# A minibinder for a Nitrospinota response regulator

Target, a two-component system response regulator from Nitrospinota: MTIIDKVSGTRGKILVIDDEEDVREVLRLHLESAKYTVLEASDGQEALKMMESGSNLLQVGLIICDIRMPKVNGIEAIDFLKQHAPSIPIIVITGYPDSELAVSLLKKGVRDYMVKPVEKEKLLAKVKEILAAPQDFQYA

Starting binder, 65 residues: SMSPKEQREYQKAIIAAMIAAVKRQRNDALAYSKEKGKSQRAVRSMERWHGKIIDRLTRQYNALN

Predicted structure:
């Protein structure tokens, strides 16, 4: 195990992005019940500011972006994050499932999407699966 | 237990590893930008963002000298 491996740790921090505090609170409580450290942001710019610490950038293993239709801000946040931190997997949670939206998100590199309401057990199983898997993007 | 000097050297080694890891992530983001055909403006924004992180970590490293 290298020092670089120790610096990255398990990448057990989870960043939740949603402009609605109530939705973020529900997700946060589910994730914290499983002992994950949760960071919260209202948009992609706030999320990137949080990650400027360096340790957050290296320790965030999953981004959960809650998208509400017809809200464009969620799509812009995903584009912004894939541009600046593409190796971090993103899943999307939406209350408005749409097959065209799902295809578009997967083409943008989103790892998966889930439809609200998301059961706690299903959310935690998906998070565990993603945090145990290799990252979405490797060019080395 | 570690002496204060040994603690500083251990912390410096950790920060150096963080800098290397951020540089690797910047390289990954650059490769992604080329694959997706991102604009030069988007690439410069991404490079500047990583540069700020690296500069801050470098200052933290130097403060332990």
């Amino acid at each position: 195990m290298t020092i670089i491996d120790k610096v990255s740790g398990t990448r057990g921090k989870i960043l939740v992005i949603d402009d609605e505090e109530d939705v973020r609170e529900v997700l946060r409580l589910h994730l914290e019940s499983a002992k994950y450290t949760v960071l919260e942001a209202s948009d992609g710019q706030e999320a990137l500011k949080m990650m400027e610490s360096g340790s957050n950038l290296l320790q965030v293993g999953l981004i959960i972006c809650d998208i509400r239709m017809p809200k464009v801000n969620g799509i812009e946040a995903i584009d912004f994050l894939k541009q600046h931190a593409p190796s971090i997997p993103i899943i999307v949670i939406t209350g408005y499932p749409d097959s065209e939206l799902a295809v578009s998100l997967l083409k943008k590199g989103v790892r998966d999407y889930m439809v609200k309401p998301v059961e706690k057990e299903k959310l935690l199983a998906k998070v565990k699966e993603i945090l145990a898997a290799p990252q979405d993007f490797q060019y080395a | 237990s570690m002496s204060p000097k040994e603690q500083r050297e251990y912390q410096k080694a950790i920060i150096a590893a963080m800098i290397a890891a951020v540089k690797r992530q910047r390289n990954d983001a650059l490769a992604y930008s080329k694959e997706k055909g991102k604009s030069q403006r988007a690439v410069r924004s991404m490079e500047r963002w990583h540069g700020k992180i690296i500069d801050r970590l470098t200052r933290q490293y130097n403060a332990l000298n």

The site spans the target's N-terminal helix, a stretch from L48 to L58, a patch from K82 to I88, and the C-terminal tail. The binder lays two helices across it. All structures and binding effects described here are computed, not measured in a laboratory.

Each round makes one mutation in the template, the best design so far. Target residues are always identified as such; all others belong to the binder.

## The flanks of helix 2

Q: V43 only grazes target Q83. Could V43I weaken the interaction?

A: Unlikely; predicted binding stays similar, and the template is unchanged. Isoleucine finds no steady contact, which suggests a peripheral position.

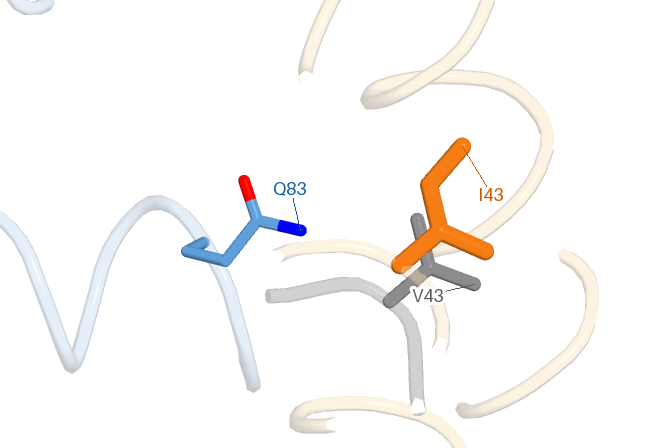
V43I beside target Q83, with the old side chain gray, the new one orange and target residues blue. In every panel, a dashed line is a polar contact in that particular model; the discussion ignores those that don't recur across predictions.

Q: Binder L57 brushes target S53. In which direction does L57M push binding?

A: Nowhere much, in the model, so leucine stays. Methionine merely skims target G54, and contacts gained and lost elsewhere may cancel out.

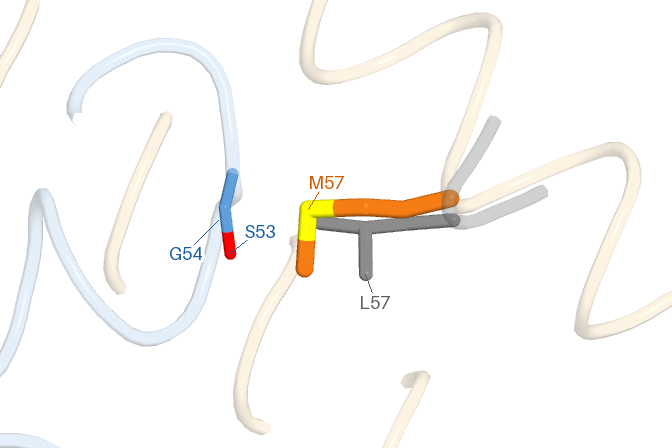
L57M with target S53 and G54.

## The middle of the interface

Q: Q25, in helix 1, rests against target L57. If Q25H were built, would it beat the template?

A: Most likely, and by a large predicted margin; Q25H enters the template. Histidine touches the same leucine. Its flat, rigid ring may fit there better than a flexible amide, though the contacts alone do not explain so large a gain.

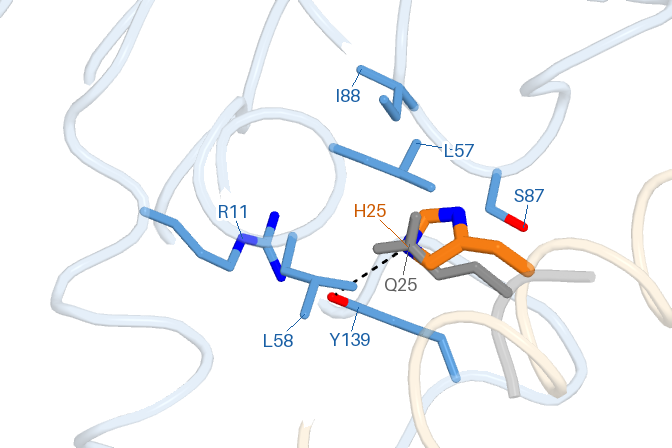
Q25H with target R11, L57, L58, S87, I88 and Y139.

Q: Y32, in helix 1, lies across target K82, Q83 and P86. Is binding lost with Y32D?

A: Yes, predicted binding falls sharply, and tyrosine stays. Of those three partners, aspartate keeps only the proline. A short, charged side chain probably cannot cover the surface that the ring does.

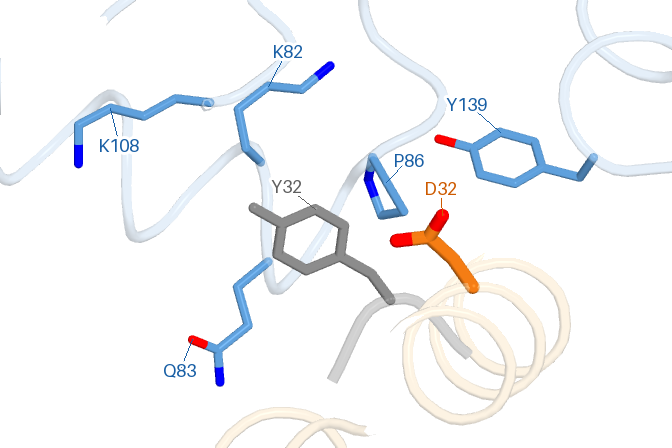
Y32D with target K82, Q83, P86, K108 and Y139.

Q: W49, in helix 2, nestles among target L48, M51, E52, L57 and H84, hydrogen-bonding to target E52 and the backbone of target L48. Could W49M weaken the interaction?

A: Yes, it is predicted to weaken it greatly, so tryptophan stays. The variant cannot be placed on the target with confidence. Methionine is hydrophobic, but may be too slim and flexible for this pocket.

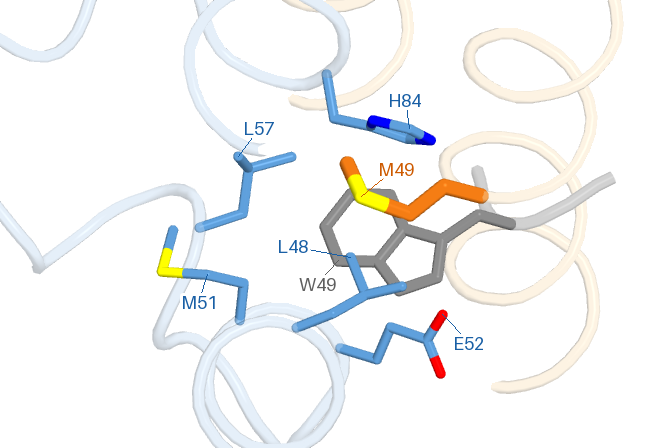
W49M with target L48, M51, E52, L57 and H84.

## Along the target's N-terminal helix

Q: A21, in helix 1, touches target L58. In which direction does A21L push binding?

A: Upward, by prediction, and A21L joins the template. Leucine reaches target V7 as well as target L58, probably burying hydrophobic surface that alanine leaves open. Farther away, K36 gains a hydrogen bond to the backbone of target K107.

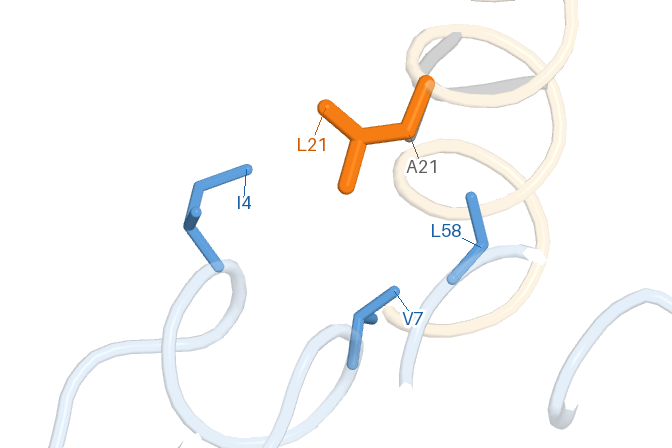
A21L with target I4, V7 and L58.

Q: Y10, early in helix 1, lightly touches target I3 and K6. Would a Y10E variant outbind the template?

A: Probably not; they are modelled as about even, and tyrosine stays. Glutamate forms a salt bridge with target K6, but D28, S33 and K38 lose contacts. An ion pair at the rim may also add little because water competes for both charges.

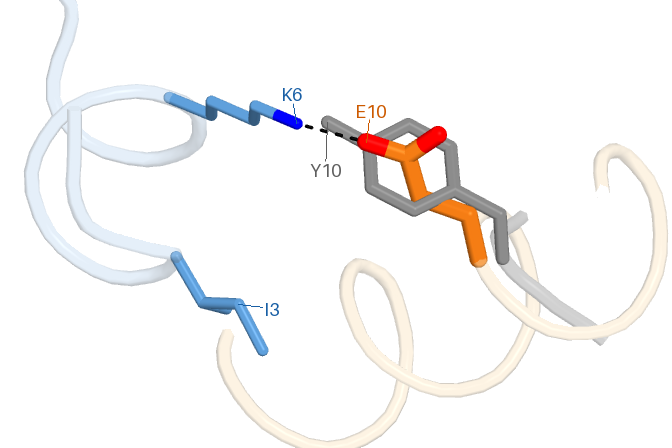
Y10E with target I3 and K6.

## Around the target's G54 loop

Q: I53, in helix 2, leans on target E52. Is binding lost with I53R?

A: Yes, computed binding declines steeply, and isoleucine stays. No reliable bound arrangement emerges, despite the opposite charge nearby. The position may be too enclosed for a long, charged side chain.

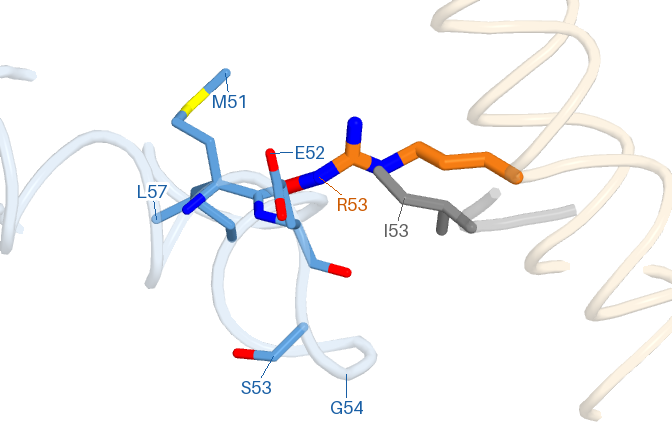
I53R with target M51, E52, S53, G54 and L57.

Q: Binder L57 has no lasting target contact in the current template. Could L57F weaken the interaction?

A: Unlikely; it is predicted to strengthen it, and L57F is carried forward. Phenylalanine settles against target G54. Glycine leaves its backbone accessible, and a broad ring may cover it better than leucine or methionine can. Elsewhere, H25 gains contact with target I88, while M18, D28 and W49 give up some interactions.

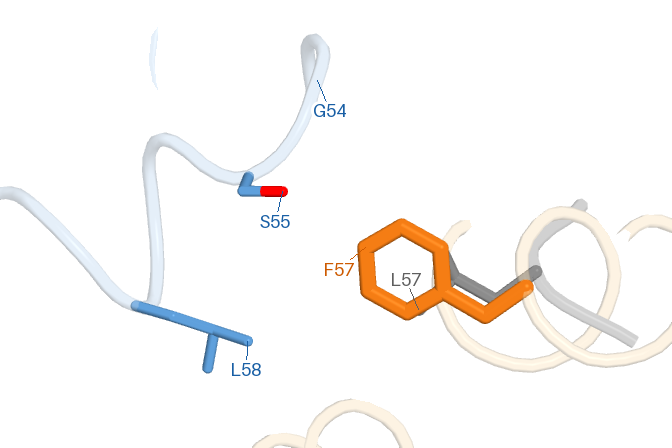
L57F with target G54, S55 and L58.

## The aromatic contacts

Q: Y32 still spans target K82, Q83 and P86. In which direction does Y32F push binding?

A: Predicted binding stays put, as does the template. Phenylalanine keeps those contacts and adds target Y139. Taken with Y32D, this suggests that the ring matters and the hydroxyl is dispensable.

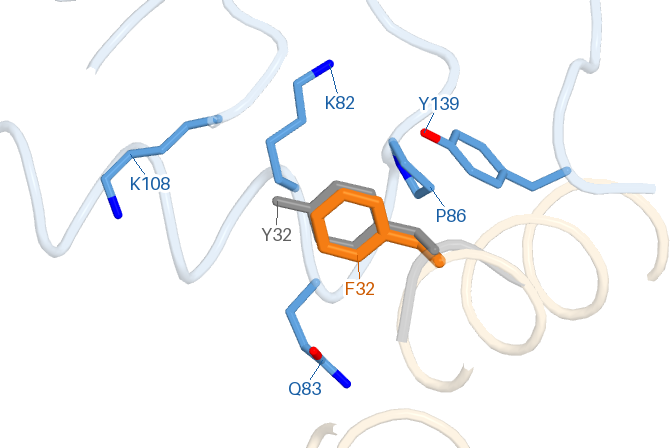
Y32F with target K82, Q83, P86, K108 and Y139.

Q: W49 still fills its pocket and hydrogen-bonds to the backbone of target L48. If W49F were built, would it beat the template?

A: Probably not; they are expected to be about level, so tryptophan remains. Phenylalanine loses the hydrogen bond but touches the same pocket residues. Since methionine fares so much worse, aromatic packing appears to be the main requirement.

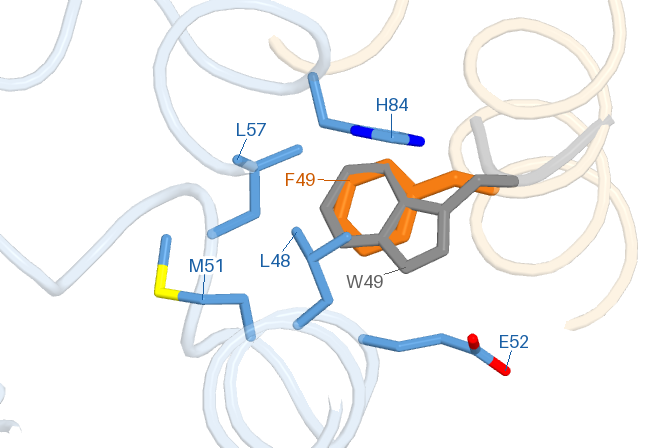
W49F with target L48, M51, E52, L57 and H84.

## Beside the target's charged residues

Q: K36, in helix 1, hydrogen-bonds to the backbone of target K107. Is binding lost with K36R?

A: No, it is preserved in the model, and the template stands. Arginine only grazes target K107 and K108, so the hydrogen bond seems to contribute little.

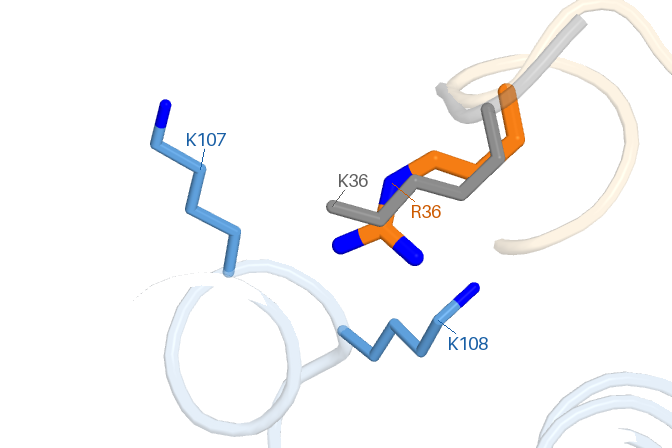
K36R with target K107 and K108.

Q: I53 still sits against target E52. Could I53E weaken the interaction?

A: Yes, a large loss is predicted, and isoleucine is kept. The variant's placement is uncertain. Repulsion from target E52 may contribute, but arginine also fares badly, so the likelier common cause is trading nonpolar packing for a charge.

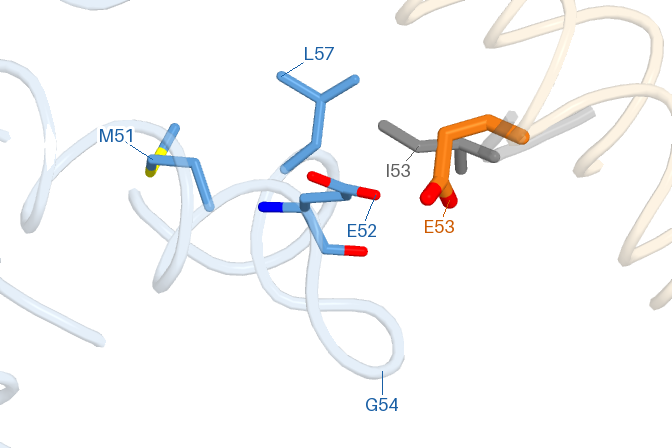
I53E, laid onto the template's pose, with target M51, E52, G54 and L57.

Q: I14, in helix 1, rests on target K6. In which direction does I14K push binding?

A: Neither way appreciably, by prediction, so isoleucine remains. Lysine gives up that contact and only skims target I3 and V7, suggesting that this edge contributes little.

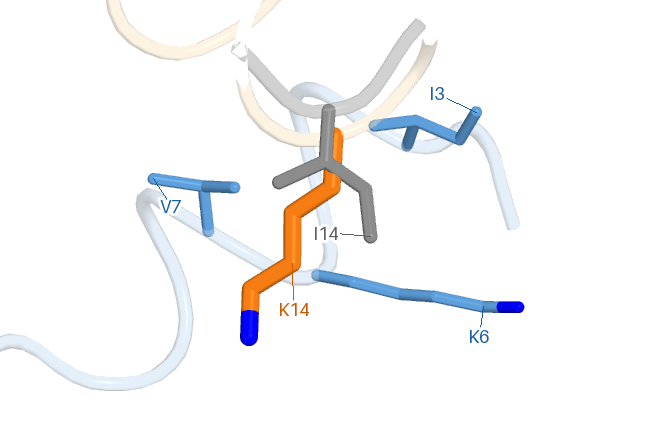
I14K with target I3, K6 and V7.

Q: K52, in helix 2, forms a salt bridge with target E52. Would a K52G variant outbind the template?

A: Probably not; computed binding is about equal, and lysine stays. Glycine makes no steady contact, and L21 and D28 lose contacts with the target's tail. The salt bridge appears expendable, perhaps because it is exposed to water.

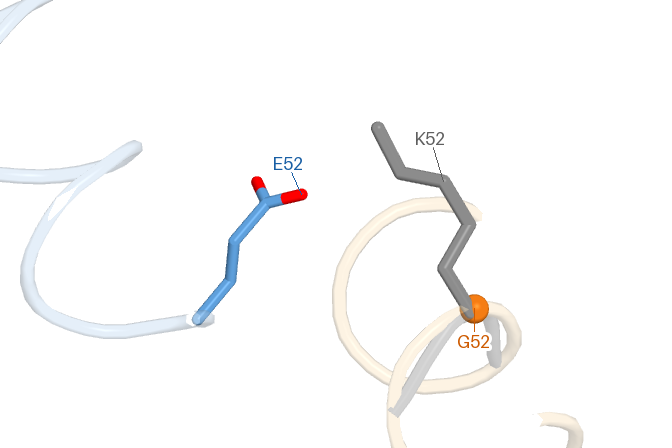
K52G with target E52.

Q: K36 retains its hydrogen bond to the backbone of target K107. Is binding lost with K36Q?

A: No, it is expected to hold steady, and the template is unchanged. Glutamine just brushes target K107, Y32 gains a hydrogen bond to the backbone of target K108, and some contacts with the target's tail disappear. As with arginine, the position seems tolerant.

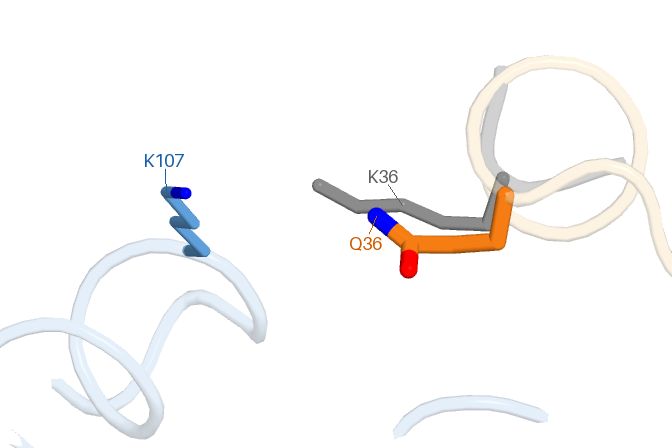
K36Q with target K107.

## The whole interface

The best design carries A21L+Q25H+L57F and is predicted to bind far better than the starting binder.

Its sequence: SMSPKEQREYQKAIIAAMIALVKRHRNDALAYSKEKGKSQRAVRSMERWHGKIIDRFTRQYNALN

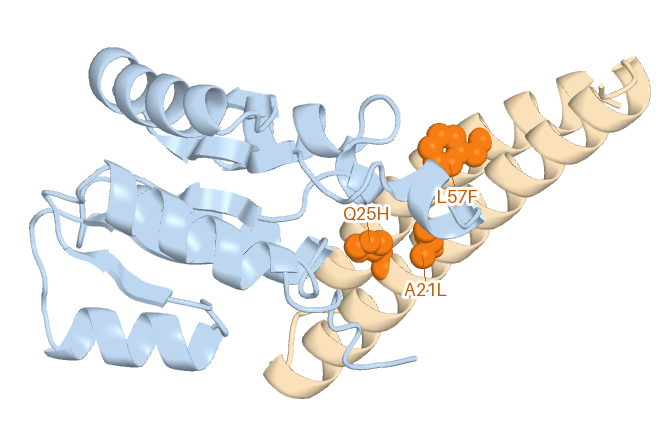
The final complex, with the target pale blue, the binder pale orange, and the side chains of A21L+Q25H+L57F as orange spheres.

For this target, the predictions favor close packing by rings and nonpolar side chains. On helix 1, they favor leucine at 21 against target V7 and L58, histidine at 25 against target L57 and I88, and tyrosine or phenylalanine at 32 across target K82, Q83 and P86. On helix 2, they favor tryptophan or phenylalanine at 49 in the pocket by target M51 and H84, isoleucine at 53 against target E52, and phenylalanine at 57 over target G54.

Positions 10, 14, 36, 43 and 52 tolerate the mutations tried, and adding or removing a peripheral salt bridge leaves predicted binding about the same. The changes to avoid are replacing the ring at 32 or 49, at least with aspartate or methionine respectively, and placing a charge of either sign at 53.